# Mutational analysis of a nanobody designed against a DUF7661 domain-containing protein

The target is a DUF7661 domain-containing protein, and the sequence used here may be a single domain of it. The site combines a helical surface, where acidic and nonpolar side chains lie together, with the preceding loop.

Target sequence: MRFDIYRRLQLDIEREAGQWAVYQSVAGKRVRAGEIVIPADVAEDELAAYLDDLYHEMARPGDSVTRVA

Starting nanobody (VHH): QVQLVESGGGLVQPGGSLRLSCAASGFTFKYFAMNWVRQPPGKGLEWVSGISLDGDITTYADSVEGRFTIIRDNDKKMVYLQMTSLKTEDTAVYYCAKDRTGGTRINRDPRNLYSEGQGTQVTVSS

Predicted structure:
């Protein structure tokens, strides 16, 4: 799954061994974003809302978190 | 909009007790660790206490351990700080805070915590 955060960054989120694994692109490489820890009981359809709650300080009026893949 | 509204502060004598409340809204409260931080007069923010998202882990600054208790109610979206054996050095504005960096861990550095609202004043004086 890929999420777009306020048109400023993208995160790839996959379910791995019962946990959420978060990745971002750094210098053209997919890198584990280990500083982002998503609770395991967040449902797949709750991920966009969770990311909005996490990044909310960056939001401008009209910004949203959207799933793009 | 993330909102955190503190209440329950007041003027008490040393050795007294107070219970602070924080009403949270605008985010999925149960997915975030919650904290109390305080700002003593003329000083920066200091971390006081934290609680994990399901409430099973609580942590305290050394200066308050044994005297303060953090509690959360995920159904009501509330955080509380029960304070006992209050000392003059506990005088501060108290803020509740949401973790900026991730919902599962208790972060003791106030710079990694999001606090908003006016806070609630606690004054401990004879």
């Amino acid at each position: 799954m890929r999420f777009d955060i306020y048109r400023r960054l993208q995160l790839d989120i996959e379910r791995e061994a019962g946990q959420w694994a978060v990745y971002q692109s750094v210098a053209g490489k997919r890198v584990r974003a280990g500083e982002i820890v998503i609770p395991a009981d967040v449902a797949e359809d709750e991920l966009a809302a969770y990311l909005d709650d996490l990044y909310h300080e960056m939001a401008r009026p009209g910004d949203s978190v959207t799933r793009v893949a | 909009q993330v909102q955190l509204v503190e209440s329950g502060g007041g003027l008490v004598q040393p050795g007294g007790s107070l219970r602070l409340s924080c009403a949270a809204s605008g985010f999925t409260f149960k997915y975030f660790a919650m904290n109390w931080v305080r700002q003593p007069p003329g000083k920066g923010l200091e971390w006081v206490s934290g609680i994990s998202l399901d409430g099973d882990i609580t942590t305290y600054a050394d200066s308050v351990e044994g005297r303060f208790t953090i509690i959360r109610d995920n159904d009501k979206k509330m955080v509380y700080l029960q304070m006992t054996s209050l000392k003059t050095e506990d005088t501060a504005v108290y803020y509740c805070a949401k973790d900026r960096t991730g919902g599962t861990r208790i972060n003791r550095d106030p710079r990694n915590l999001y606090s908003e609202g006016q806070g609630t004043q606690v004054t401990v004086s004879s």

Residues are numbered sequentially along each chain, not by an antibody scheme. All structures and binding effects described here are computed predictions, not experimental findings.

The target's helical surface presents E46, A49, Y50, D53, L54, H56 and E57, and its loop presents V37, P39, D41, V42 and A43. Each variant is built on the current lead, the best design up to that point, beginning with the starting nanobody.

Variant 1. G102W replaces a binder glycine that only grazes target V37, Y50 and L54. The mutation is predicted to make binding much weaker. No reliable bound arrangement emerges, possibly because the indole ring has no room or because the binder loop needs the flexibility of glycine.

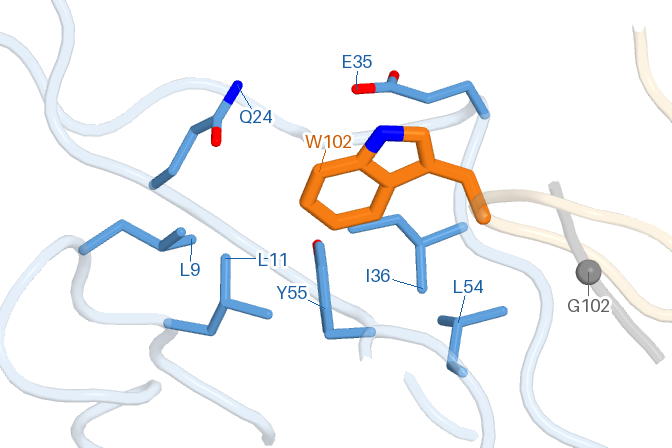
G102W laid onto the earlier design's pose, with the old residue in gray, the new one in orange and target L9, L11, Q24, E35, I36, L54 and Y55 in blue. Each close-up shows one of several predicted models, with close polar atoms joined by dashes; the description keeps to bonds found in a majority of the models.

Variant 2. G103S alters a binder glycine whose backbone hydrogen-bonds to target Y50. The variant is expected to leave the nanobody about as able to bind, and it is not kept. S103 lacks that bond and merely brushes target V37, which suggests that the bond is dispensable in this setting.

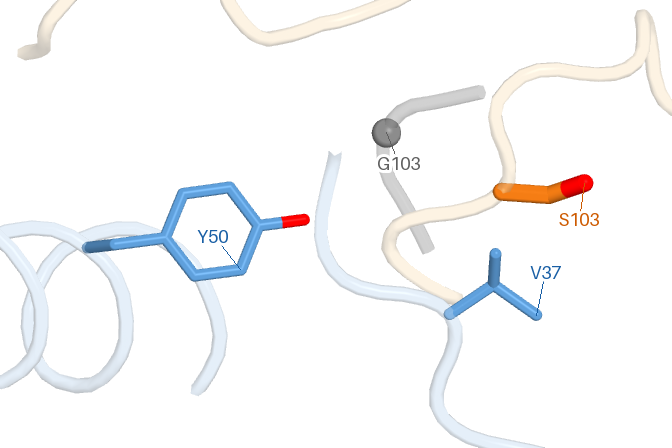
G103S with target V37 and Y50.

Variant 3. L53Y+G102F changes the binder leucine resting on target P39 and the glycine near target V37, Y50 and L54. The binder bearing both is predicted to fall far short of the current lead. It cannot be placed on the target with confidence. The mutations are not separated, although the similar result for G102W makes a bulky ring at 102 a plausible cause.

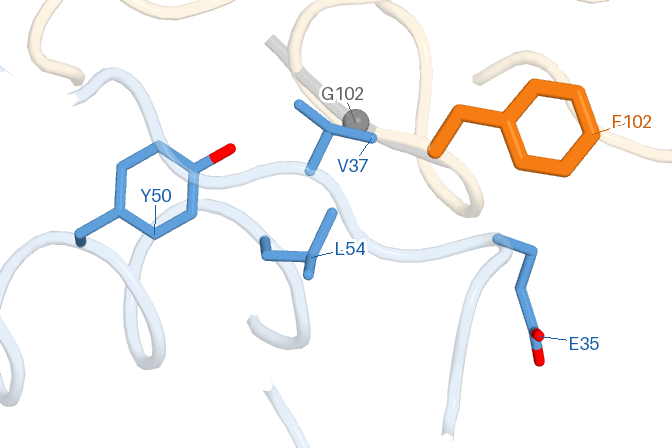
G102F with target E35, V37, Y50 and L54.

Variant 4. T104P replaces a binder threonine lying against target V37 and P39. The mutation makes little difference to modelled binding, and threonine stays. Proline retains only a glancing contact with V37, so close packing at this position seems to contribute little.

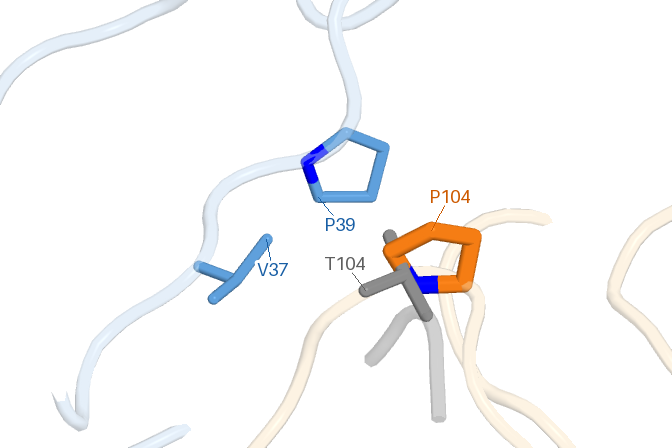
T104P with target V37 and P39.

Variant 5. F32M removes a binder ring seated on target Y50, D53 and L54. The variant is predicted to leave the nanobody far less able to bind. The complex has no dependable pose. Methionine is nonpolar but flexible, and it probably cannot replace the flat, rigid face that phenylalanine offers the helix.

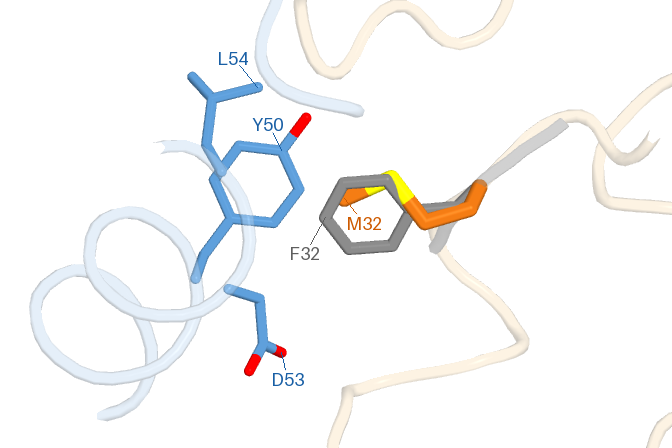
F32M laid onto the earlier design's pose, with target Y50, D53 and L54.

Variant 6. Y114R exchanges a binder tyrosine that lies against target H56 and E57. The binder bearing it is computed to underperform the current lead. Arginine packs against E57 and forms a salt bridge with it, but gives up the packing on H56. Binder E116 now hydrogen-bonds to H56 and approaches the like-charged E57. That repulsion and the lost ring contact may outweigh the new bonds.

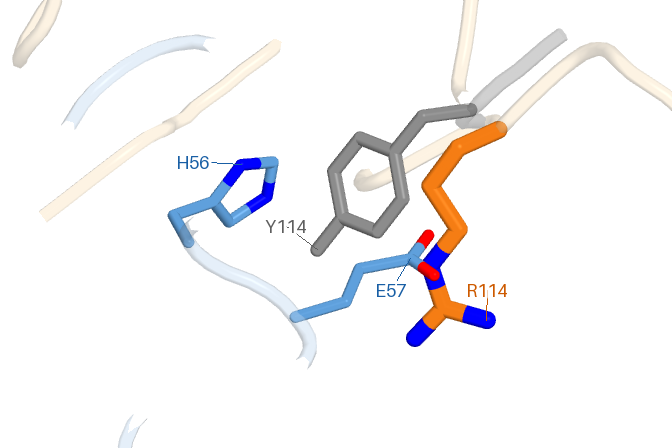
Y114R with target H56 and E57.

Variant 7. T28L replaces a binder threonine that hydrogen-bonds to target D53 through both backbone and side chain. The mutation is predicted to make binding stronger, and this variant becomes the current lead. Leucine keeps the backbone bond and settles against target A49 and Y50. Elsewhere, binder K98 gains a hydrogen bond to target H56, while binder T104 loses its packing against target V37. Covering nonpolar helix surface plausibly more than repays the loss of the hydroxyl.

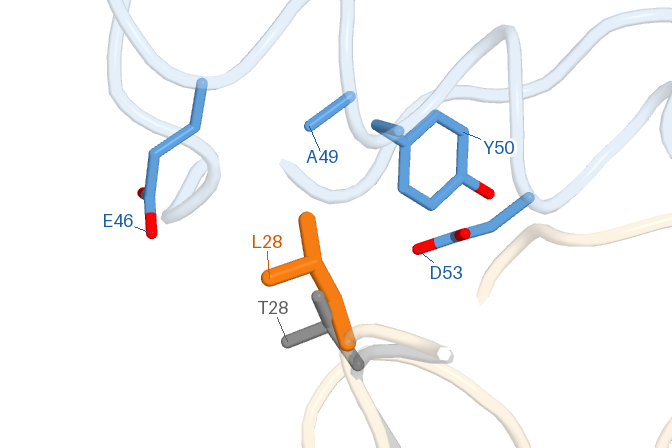
T28L with target E46, A49, Y50 and D53.

Variant 8. D56S+R105E changes two binder residues that have no lasting contact with the target. The variant is expected to leave the nanobody better able to bind, and both mutations are carried forward. Neither new residue engages the target consistently, so the contacts do not explain the gain, and neither mutation can be credited alone.

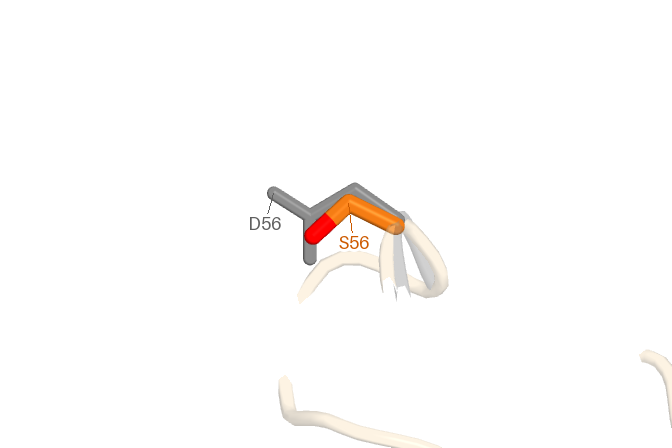
D56S, with no target residue close enough to be drawn.

Variant 9. L28T restores the original residue in place of the binder leucine lying on target A49 and Y50. In the prediction, the binder bearing it performs much like the current lead, which keeps leucine. Threonine trades the nonpolar packing for its former side-chain hydrogen bond to target D53. The earlier advantage of leucine is not apparent alongside D56S+R105E, so it may depend on the rest of the sequence.

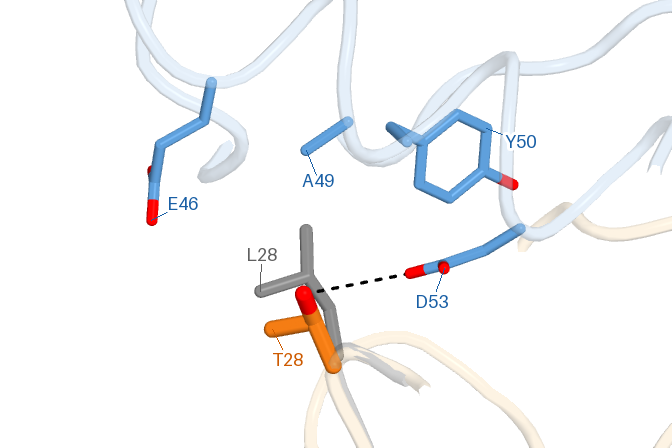
L28T with target E46, A49, Y50 and D53.

Variant 10. L53N substitutes a polar amide for the binder leucine that meets target P39. The mutation makes predicted binding much weaker. Asparagine scarcely reaches P39, and although binder Y31 now contacts that proline, binder G103 loses the backbone hydrogen bonds it makes to target V37 and Y50 in the current lead. The proline ring probably needs a nonpolar partner, which may also steady the nearby binder loop.

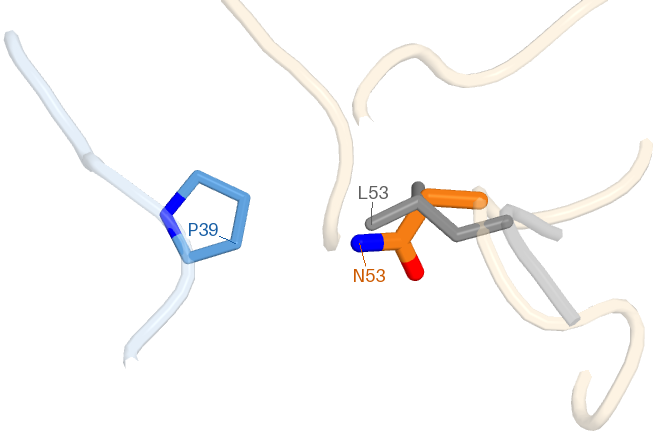
L53N with target P39.

Variant 11. N107K adds a positive charge at a binder position with no persistent target contact. The variant is predicted to leave the nanobody about as able to bind, and it is not adopted. Lysine also finds no steady partner, suggesting that a positive charge offers little unless it reaches the acidic residues of the site.

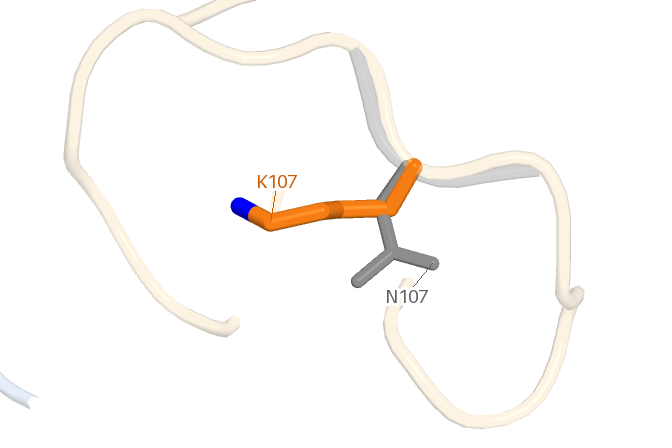
N107K, with no target residue near enough to be shown.

Variant 12. F32H puts a smaller, more polar ring in place of the binder phenylalanine on target Y50, D53 and L54. The binder bearing it is modelled as underperforming the current lead. Histidine stays against Y50 and D53 and adds a hydrogen bond to D53, but no longer packs against L54. The new bond apparently does not make up for the reduced nonpolar coverage.

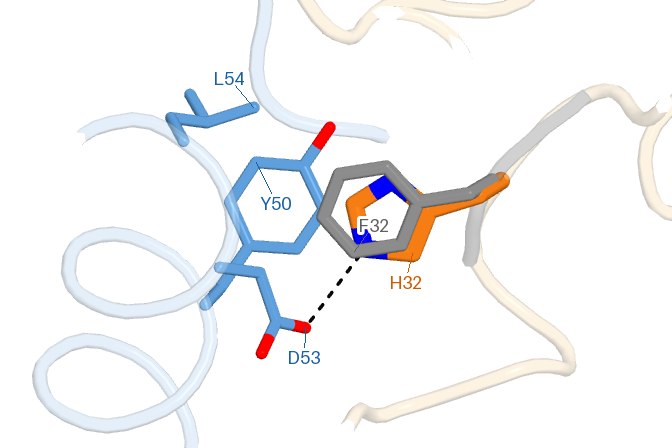
F32H with target Y50, D53 and L54.

Variant 13. F32W enlarges the same binder ring over target Y50, D53 and L54. The mutation leaves computed binding about the same, and phenylalanine is retained. Tryptophan preserves this packing, while binder G103 loses its backbone bonds to target V37 and Y50 and binder T104 comes away from target P39. Taken with methionine and histidine, the result suggests that position 32 needs a largely nonpolar aromatic ring able to reach L54.

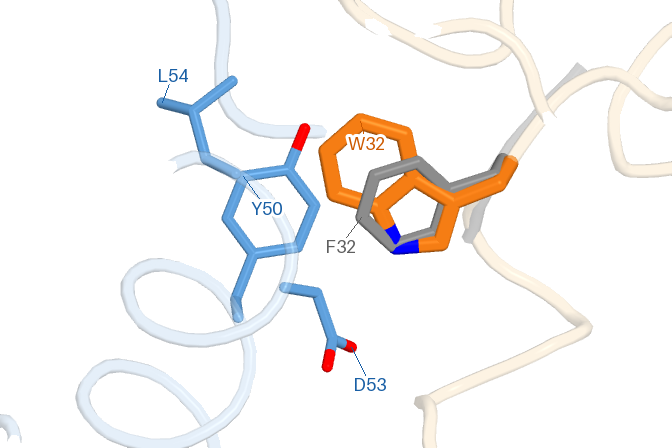
F32W with target Y50, D53 and L54.

Variant 14. F27Y+R100S changes a binder phenylalanine that rests on target D53 and a binder arginine that lies against target E57 in a salt bridge. The variant is expected to leave the nanobody less able to bind. Y27 maintains the D53 contact and binder Y31 gains one with target P39, but S100 only skims target L54 and E57. Loss of the salt bridge is the likelier cause, though neither mutation is tested alone.

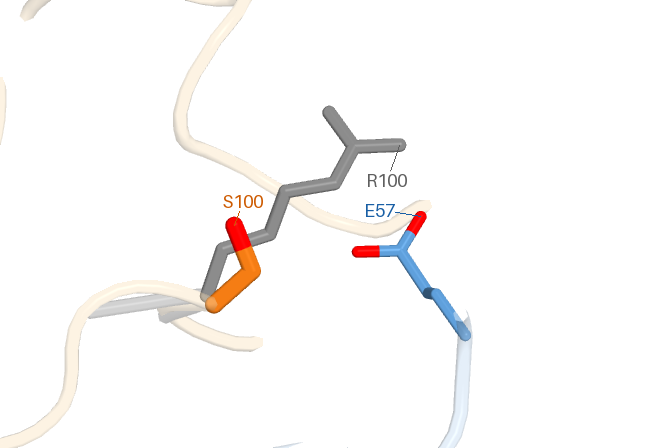
R100S with target E57.

Variant 15. L28S places a small polar residue where the binder leucine covers target A49 and Y50. The binder bearing it is predicted to underperform the current lead by a wide margin. Serine loses that packing and hydrogen-bonds to target D53 through backbone and side chain. Threonine makes the same bonds and fares much better, so the contacts do not explain the size of the drop. Its methyl group may supply some nonpolar bulk or conformational restraint that serine lacks.

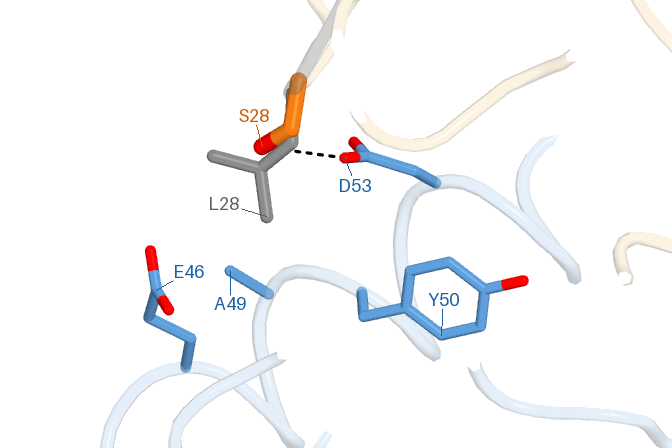
L28S with target E46, A49, Y50 and D53.

Variant 16. T104L enlarges the binder residue that sits against target P39. The mutation is computed to make binding weaker. Leucine contacts target V37 as well as P39, but the neighboring binder G103 loses its backbone bonds to V37 and Y50. Since the compact proline is tolerated here, the longer side chain may displace the loop. The lost bonds are unlikely to be the whole explanation, because F32W loses them without a clear penalty.

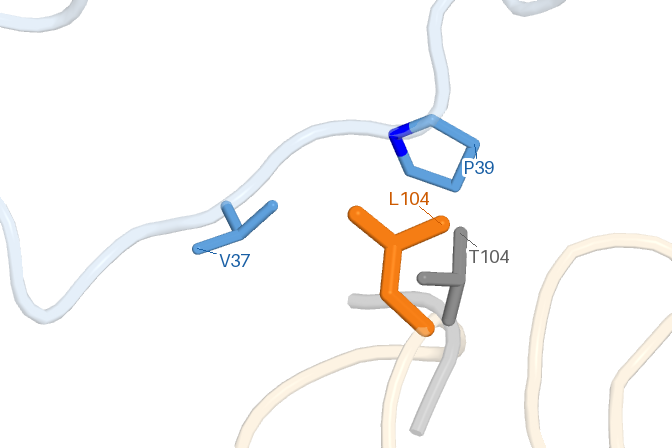
T104L with target V37 and P39.

Variant 17. A33V adds bulk to a binder residue that makes no sustained contact with the target. The variant is predicted to leave the nanobody better able to bind, and it becomes the current lead. Valine has no steady target partner either, so direct contacts do not account for the improvement. It may help position the adjacent binder F32.

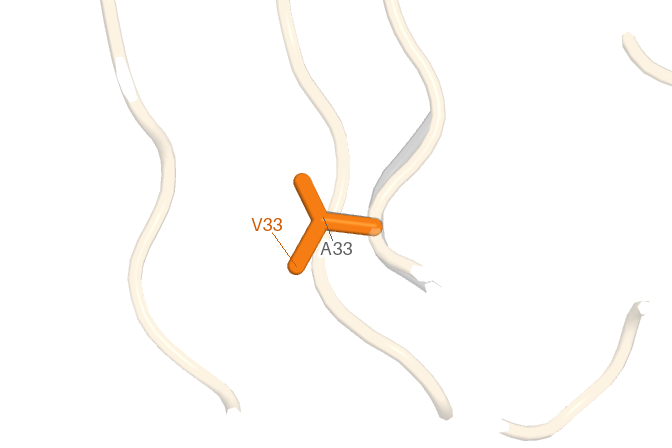
A33V, with no target residue close enough to be drawn.

The best design overall carries T28L+A33V+D56S+R105E. It is predicted to bind far better than the starting nanobody, and its interface is modelled with confidence.

Final sequence: QVQLVESGGGLVQPGGSLRLSCAASGFLFKYFVMNWVRQPPGKGLEWVSGISLDGSITTYADSVEGRFTIIRDNDKKMVYLQMTSLKTEDTAVYYCAKDRTGGTEINRDPRNLYSEGQGTQVTVSS

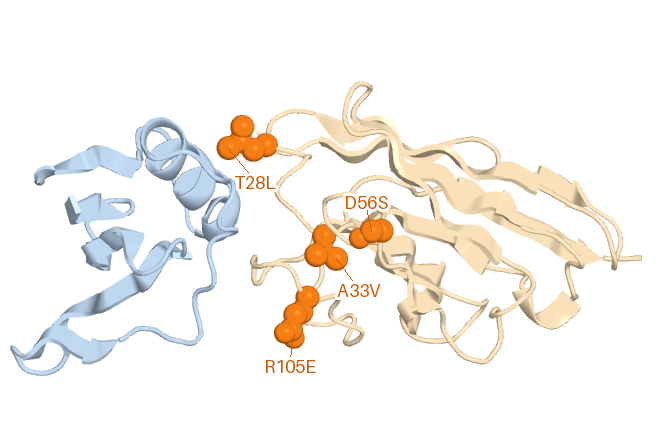
The whole final complex, with the target in pale blue, the binder in pale orange and the side chains that differ from the start as orange spheres.

Against this target, the predictions favor nonpolar coverage of the helix, bordered by polar contacts. Binder position 32 does best with phenylalanine or tryptophan spanning target Y50, D53 and L54. Position 28 favors leucine over target A49 and Y50, although threonine does about as well alongside D56S+R105E. Toward the end of the helix, the favored arrangement has binder Y114 against target H56 and E57 and, on less direct evidence, binder R100 paired with E57. Binder V2, Y31 and K98 also form part of the modelled interface but are never varied, and F27 is changed only in combination.

At the target loop, the predictions favor leucine at binder position 53 against target P39, glycine at 102 and a compact residue at 104. They disfavor a large ring at 102, leucine at 104, asparagine at 53, serine at 28, and a flexible or small polar side chain at 32. Giving up packing for a new hydrogen bond or salt bridge brings no predicted gain in these variants. Positions outside the contact surface also deserve attention, since A33V and D56S+R105E improve predicted binding without steadily touching the target.